The starting design was an 86-residue, three-helix minibinder that lay along a helical stretch of the nucleotide exchange factor GrpE from a Verrucomicrobiae bacterium.

Target sequence: MASRTQSTNRIANSNGENTAEENGSASDKVGAIRDILFGEQMARYELRFSELEKKLKADFDDLSAKLESAIDDLRAFMAEQSESVASASVPRSELADQLVKLADLMREGR

Starting design: SDEEELRAARRELRRVGRRLDRIQRELRAGGADPRRVLELLEEASHAVKRAVILAIERGSLSPEGARDFAGKFHEIDEVLELLRRR

Predicted starting complex, target first:
Amino acid sequence: MASRTQSTNRIANSNGENTAEENGSASDKVGAIRDILFGEQMARYELRFSELEKKLKADFDDLSAKLESAIDDLRAFMAEQSESVASASVPRSELADQLVKLADLMREGR
Amino acid sequence: SDEEELRAARRELRRVGRRLDRIQRELRAGGADPRRVLELLEEASHAVKRAVILAIERGSLSPEGARDFAGKFHEIDEVLELLRRR
């Protein structure tokens, strides 16, 4: 609880009015209350932040799994439309051309 | 501000996840546009990498956790690069 602090705040306050004796006791009580309230705010912040971190990790894990699954499905889809794409040796220009043809087939045609 | 950045990263990840869900359903039904799928996969990879970097910079992710994510996304990047180039 230490007021390790600090506090410049106290120094600024005591410049004017608060005398040593009465202020010593009143200052101690005010300082203790402030430390308790500050500690409570920090604990609430830490809990909120910790929950966000856990949820962010879960979001990462979920998205990573979905991404891997979507890539697997894309590979399977391309394999059914064109085996050279599934070999993963297809040059990028050939892959783009095959993808355009697939898009035309799905959309167009009719 | 750090909380807001984390919340924004979460919103981005979840938005991309919902788009992935829809495209995956279209792939399984045979109706997806492959070019759009590739663009989304690249966007998703970038969004996750940015969020991981943010979490590391804020101390929200352990070095071990960061290495695990990096390994997963290295594999995904290799697949995306192969699909884009070859």

The binder's first helix followed the target from Tyr45 to Phe77, setting leucines against its hydrophobic stripe and forming salt bridges with its Arg48, Asp59, Lys66 and Asp73. The other two helices closed around the target's Phe60, Leu67 and Ile71. All structures and binding outcomes here were computed, and none was measured.

The first variant, p.Arg28Lys, replaced an arginine that formed a salt bridge with the target's Asp73. As far as predicted binding went, it was neutral. The pose shifted and the lysine found no lasting partner, suggesting that this bridge was dispensable.

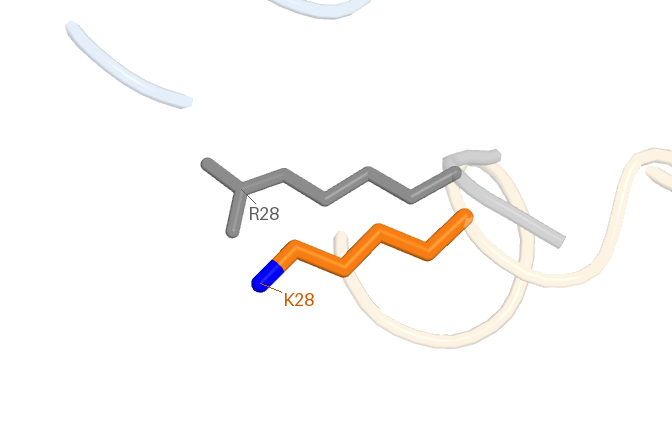
The p.Arg28Lys site, with the old side chain gray and the new one orange; target residues, blue in these close-ups, are too distant to appear. In every panel, a dashed line is a polar contact in that particular model; the description keeps to bonds found in a majority of the models.

The edit p.Leu82Glu changed a third-helix residue that had no stable hold on the target. Modelled binding was preserved. In a shifted pose the glutamate only grazed the target's Arg75, probably too loosely for the opposite charges to matter.

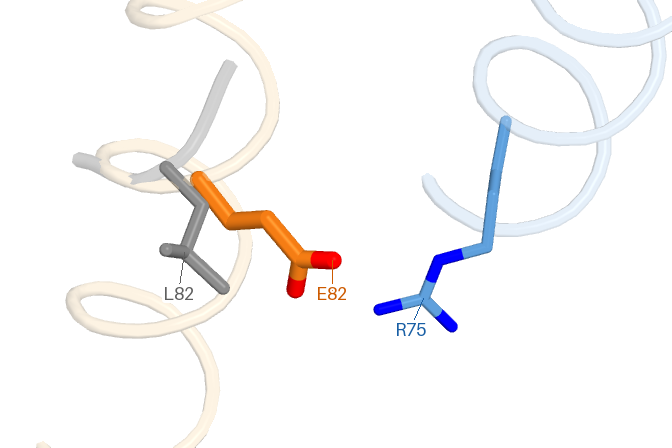
The p.Leu82Glu edit with the target's Arg75.

Next, p.Leu6Glu and p.Val48Ala altered a leucine resting on the target's Phe49 and a valine against its Phe60 and Leu63. Predicted affinity fell far below that of the best design so far, and no reliable pose emerged. Putting charge beside an aromatic ring and shrinking a packed side chain could each be costly, but their effects were not separated.

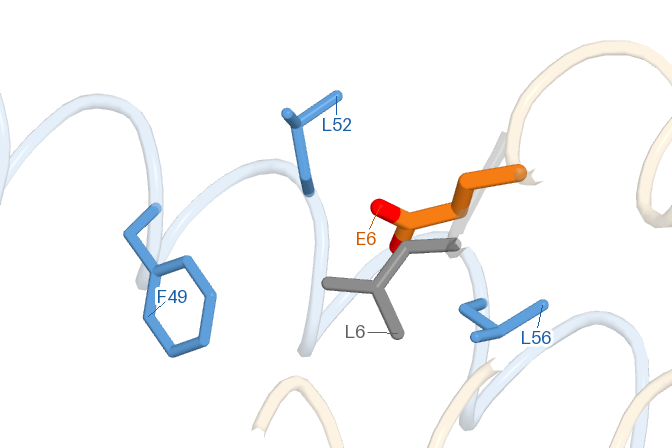
The p.Leu6Glu edit with the target's Phe49, Leu52 and Leu56.

With p.Val48Tyr, the same valine beside the target's Phe60 and Leu63 became aromatic. According to the model, this likely had no effect on binding. The tyrosine kept Phe60 but, like the binder's Val16 and Leu20, lost Leu63. There was apparently room for a ring, though no net benefit.

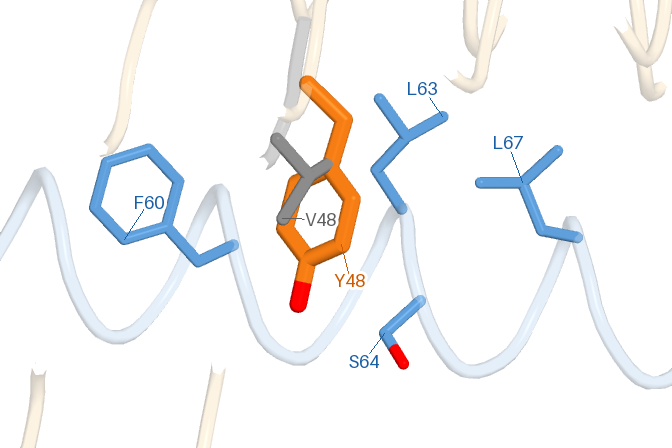
The p.Val48Tyr edit with the target's Phe60, Leu63, Ser64 and Leu67.

Then came p.Arg14Asp, at an arginine paired with the target's Asp59. It hurt predicted binding. The aspartate made no lasting contact, and the binder's Leu13 also lost Asp59. Trading a salt bridge for two neighboring negative charges was the likely cost.

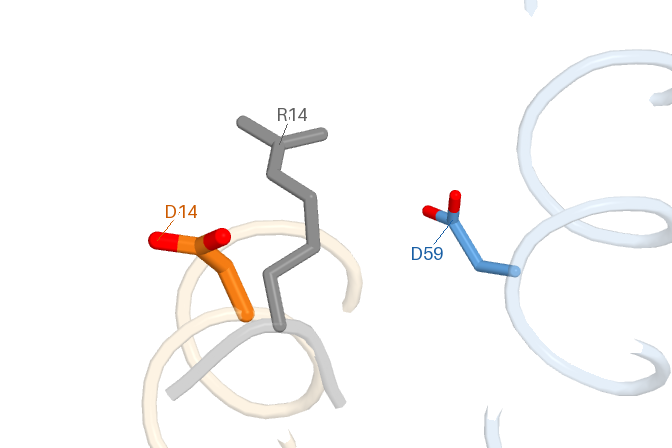
The p.Arg14Asp edit with the target's Asp59.

The following variant combined p.Arg10Glu with p.Ala32Tyr. The arginine lay against the target's Lys55 and Leu56 and bridged to Asp59, while the loop alanine just brushed the target's Met106. Against the best design so far, computed binding was much weaker, with no trustworthy pose. Repulsion from Asp59 was plausible, although the tyrosine could have contributed.

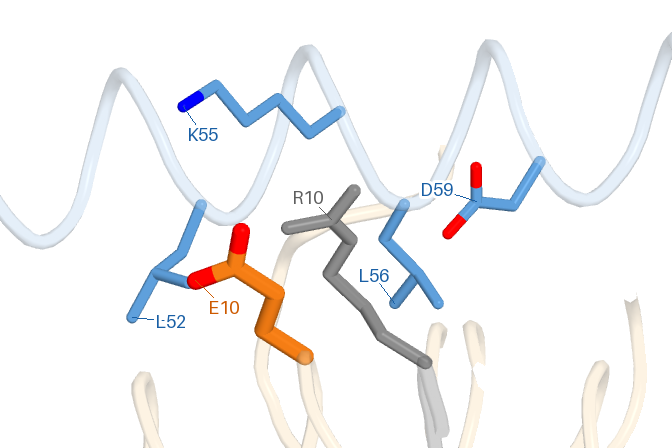
The p.Arg10Glu edit, laid onto the earlier pose, with the target's Leu52, Lys55, Leu56 and Asp59.

The edit p.Asp21Ser removed the acid paired with the target's Lys66. For predicted binding, it was neutral. The serine hydrogen-bonded to the same lysine, so a small polar group seemed sufficient.

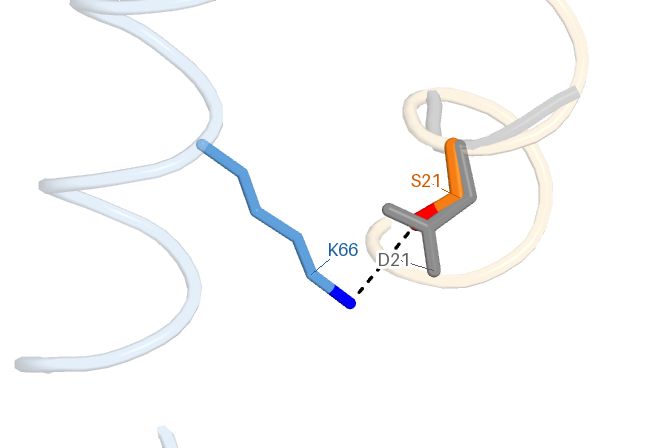
The p.Asp21Ser edit with the target's Lys66.

In the third helix, p.Val79Ile and p.Leu83Phe enlarged a valine touching the target's Ile71 and Arg75 and a leucine touching its Met78. Modelled binding held steady. Both new side chains reached the target's Leu74, and the phenylalanine kept Met78, but the isoleucine gave up the valine's partners. The added bulk seemed merely to redistribute the packing.

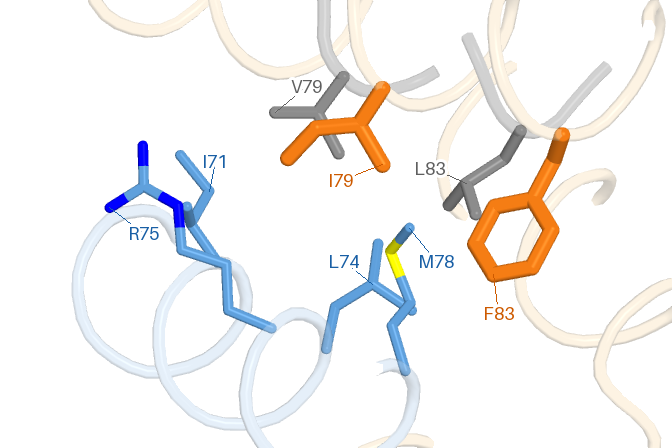
The p.Val79Ile and p.Leu83Phe edits with the target's Ile71, Leu74, Arg75 and Met78.

With p.Arg28Trp, the arginine bridging to the target's Asp73 became a large aromatic residue. Predicted affinity matched that of the best design so far. The pose shifted and the tryptophan hydrogen-bonded to Asp73. As with lysine, the salt bridge appeared unnecessary.

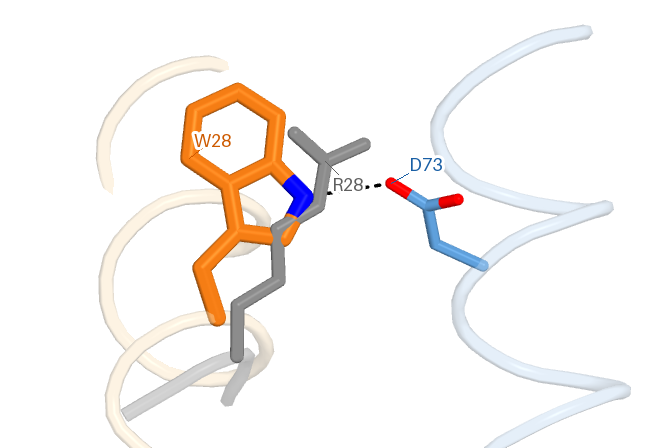
The p.Arg28Trp edit with the target's Asp73.

At the binder's C-terminus, p.Arg86Lys replaced a residue that only skimmed the target's Arg92. The model indicated that binding was likely unaffected. The lysine had no settled contact, and there had probably been little to lose.

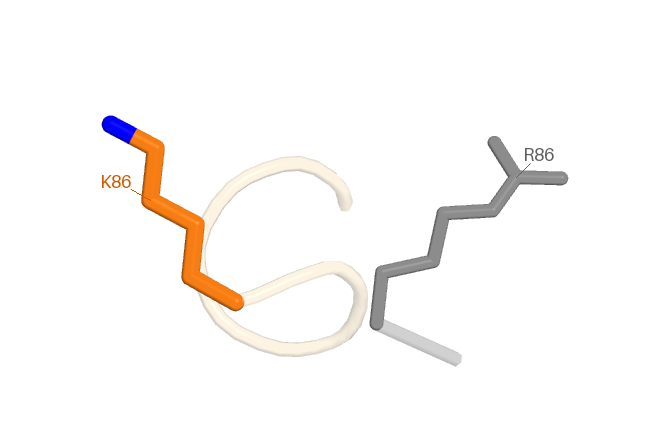
The p.Arg86Lys site, with no target residue near enough to draw.

Next was p.Pro34Phe, where the proline at the start of the second helix rested on the target's Ala103 and Met106. It did not change predicted binding. The phenylalanine left both and only grazed the target's Phe77, suggesting that the proline's contacts mattered little.

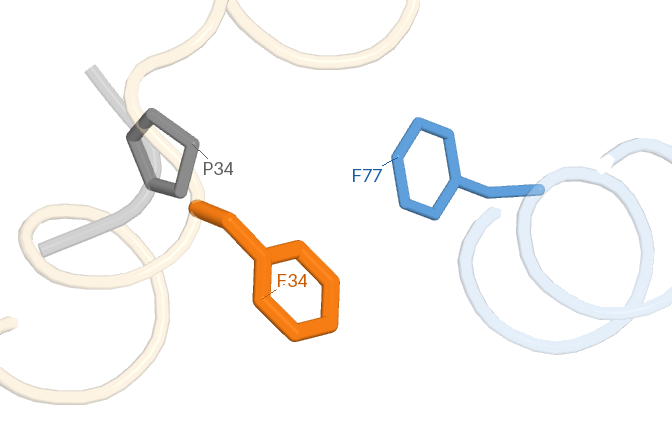
The p.Pro34Phe edit with the target's Phe77.

The pair p.Arg10Gln and p.Phe69Leu changed an arginine bridging to the target's Asp59 and a ring packed against its Phe60. Compared with the best design so far, computed binding was far weaker, and no dependable pose was found. Lost charge pairing, reduced packing or both could have been responsible.

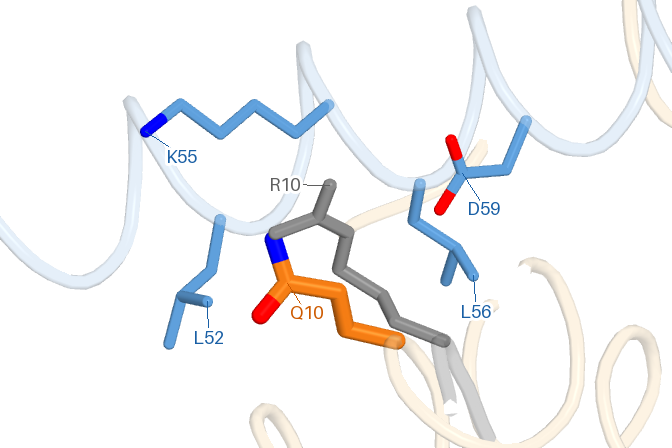
The p.Arg10Gln edit, laid onto the earlier pose, with the target's Leu52, Lys55, Leu56 and Asp59.

The edit p.Ile76Thr put a smaller, polar residue where isoleucine met the target's Leu67 and Ile71. In terms of predicted binding, it was neutral. The threonine retained only Ile71, while the binder's Lys72 gained a salt bridge to the target's Glu68, which may have compensated.

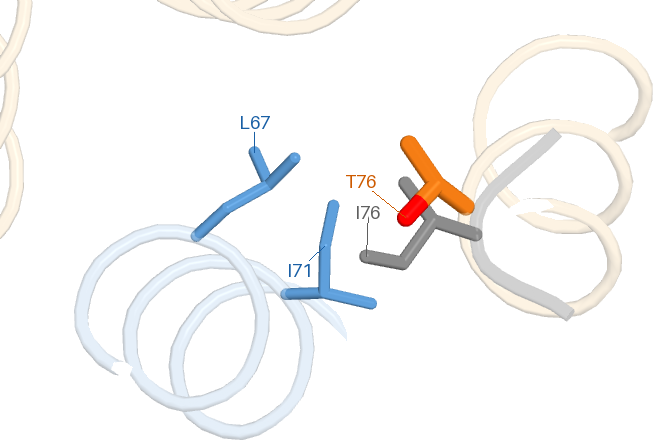
The p.Ile76Thr edit with the target's Leu67 and Ile71.

In the first helix, p.Val16Phe enlarged a residue packed against the target's Leu63. Modelled binding was enhanced, and this became the best design so far. The pose shifted, yet the ring made only glancing contact with Leu63, and the binder's Leu20 lost that partner. The contacts did not explain the gain, though the ring may have reseated the helices.

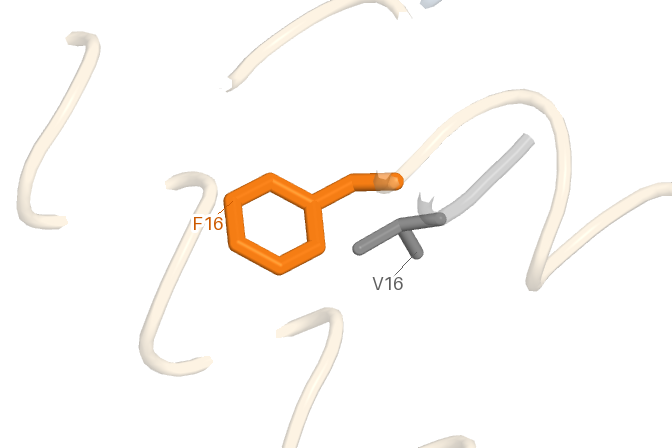
The p.Val16Phe site, with no target residue near enough to draw.

With Phe16 carried forward, p.Arg10Gln was tried alone, removing the charge that lay by the target's Lys55 and Leu56 and paired with Asp59. Predicted affinity trailed that of the best design so far. The glutamine still hydrogen-bonded to Asp59, but a neutral group was apparently a poor substitute for the salt bridge. This fitted both earlier losses involving position 10.

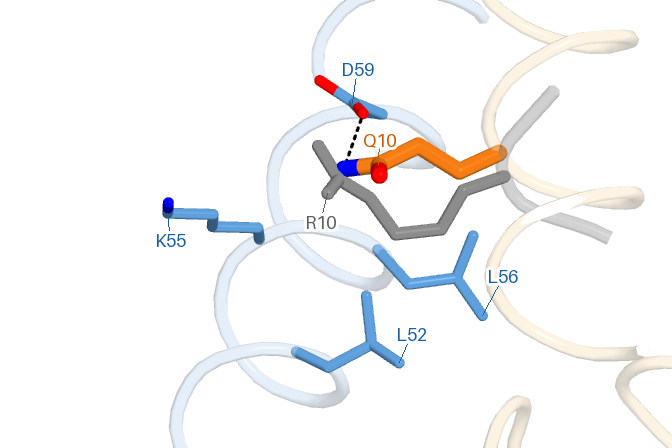
The p.Arg10Gln edit with the target's Leu52, Lys55, Leu56 and Asp59.

The next variant carried p.Asp68Ser and p.His74Arg. The aspartate had hydrogen-bonded to the target's Ser64, whereas the histidine had no regular partner. By the model's account, the pair likely diminished binding. The pose moved and neither new residue engaged the target. The lost hydrogen bond may have mattered, but neither edit was tested alone.

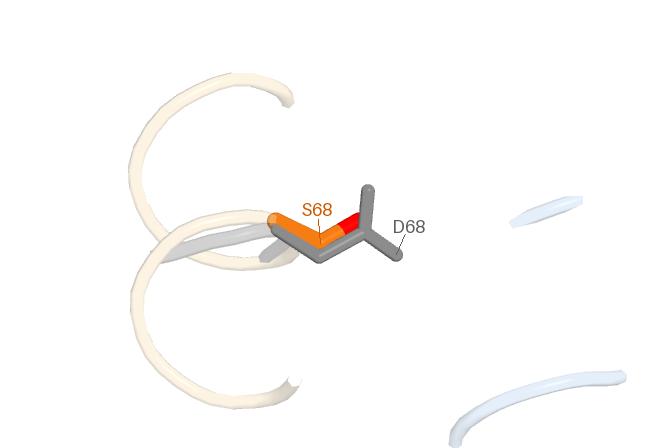
The p.Asp68Ser site, with no target residue near enough to draw.

Then came p.Arg7Asp, at an arginine that lay on the target's Leu52, close to the like charge of its Arg48. It hurt predicted binding severely. The pose shifted and the aspartate scarcely reached Leu52. Charge alone would have favored this edit, so the arginine's long aliphatic stem, or its better helix propensity, probably counted for more.

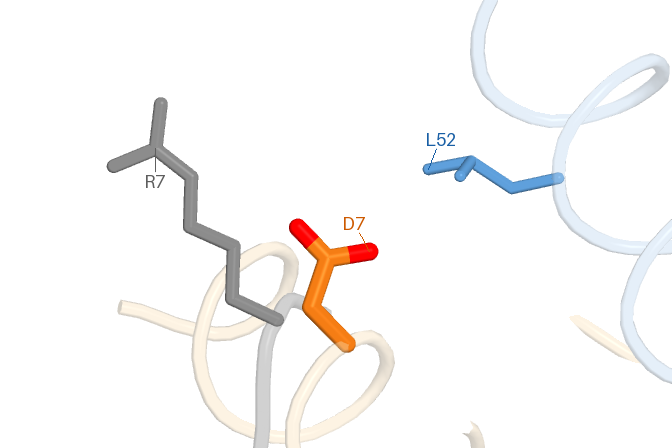
The p.Arg7Asp edit with the target's Leu52.

The edits p.Phe73Leu and p.Arg86Met came together. In the current pose the phenylalanine had no persistent target contact, and the arginine rested on the target's Met78. Against the best design so far, computed binding was stronger, and both edits were kept. Leu73 brushed the target's Leu67, Met86 packed against its Met78 and Gln81, and the binder's Leu82 also reached Met78. A more hydrophobic patch there may have helped, although the credit could not be assigned to either edit.

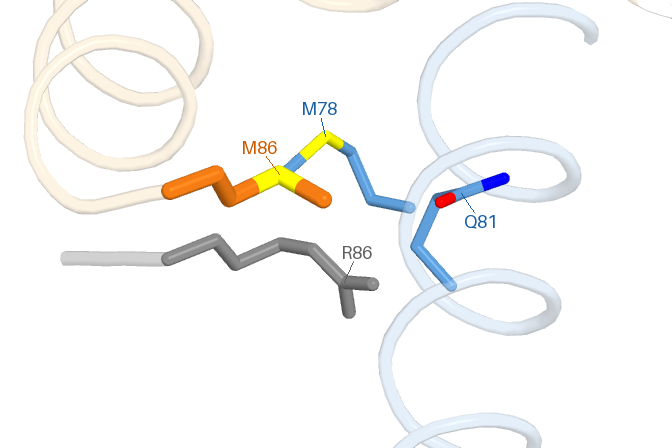
The p.Arg86Met edit with the target's Met78 and Gln81.

On that background, p.Phe69Arg replaced a ring that now touched the target's Phe60, Leu63, Ser64 and Leu67. For predicted binding it was beneficial, and it was retained. The arginine still packed against Phe60 and added a salt bridge to the target's Asp61. Elsewhere, the binder's Leu20 regained Leu63 and its Val37 and Leu38 reached the target's Leu74, while its Phe16 and Lys72 lost Leu67. Arginine probably suited this spot because its stem could cover the ring while its tip met the neighboring acid.

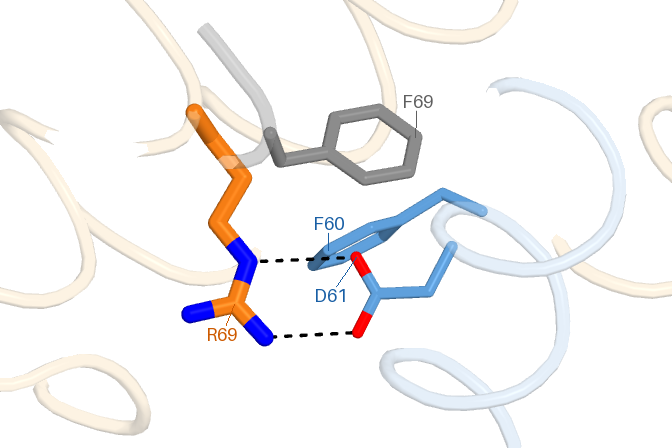
The p.Phe69Arg edit with the target's Phe60 and Asp61.

The best design overall thus carried p.Val16Phe, p.Phe69Arg, p.Phe73Leu and p.Arg86Met. It had a confidently modelled interface and was predicted to bind far better than the start.

Final design: SDEEELRAARRELRRFGRRLDRIQRELRAGGADPRRVLELLEEASHAVKRAVILAIERGSLSPEGARDRAGKLHEIDEVLELLRRM

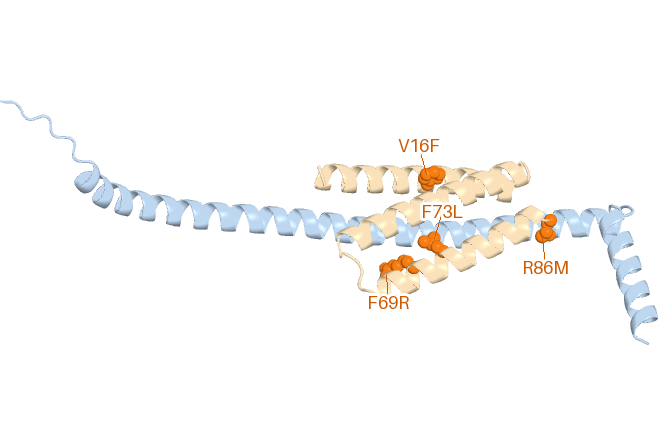
The final complex, with the target pale blue, the binder pale orange and the side chains that differ from the start as orange spheres.

For this target, the predictions favored a binder that covered the long hydrophobic stripe from Phe49 to Met78 and paired with the acids beside it. Binder leucines at 6, 13, 20, 27 and 41 supplied much of that cover in the model, though most were never varied. The clearest preferences were for arginines at binder positions 10 and 14 facing the target's Asp59, at 7 lying over its Leu52, and at 69 spanning its Phe60 and Asp61. Phenylalanine was favored over valine at binder position 16, as was the combination of Leu73 and Met86. Binder positions 21, 28, 34, 76 and 82 tolerated quite different side chains, and extra bulk at 48, or at 79 and 83, brought no predicted gain. The predictions argued against aspartate at 7 or 14 and against removing the positive charge at 10. They also disfavored, as pairs, Glu6 with Ala48 and Ser68 with Arg74 in the binder.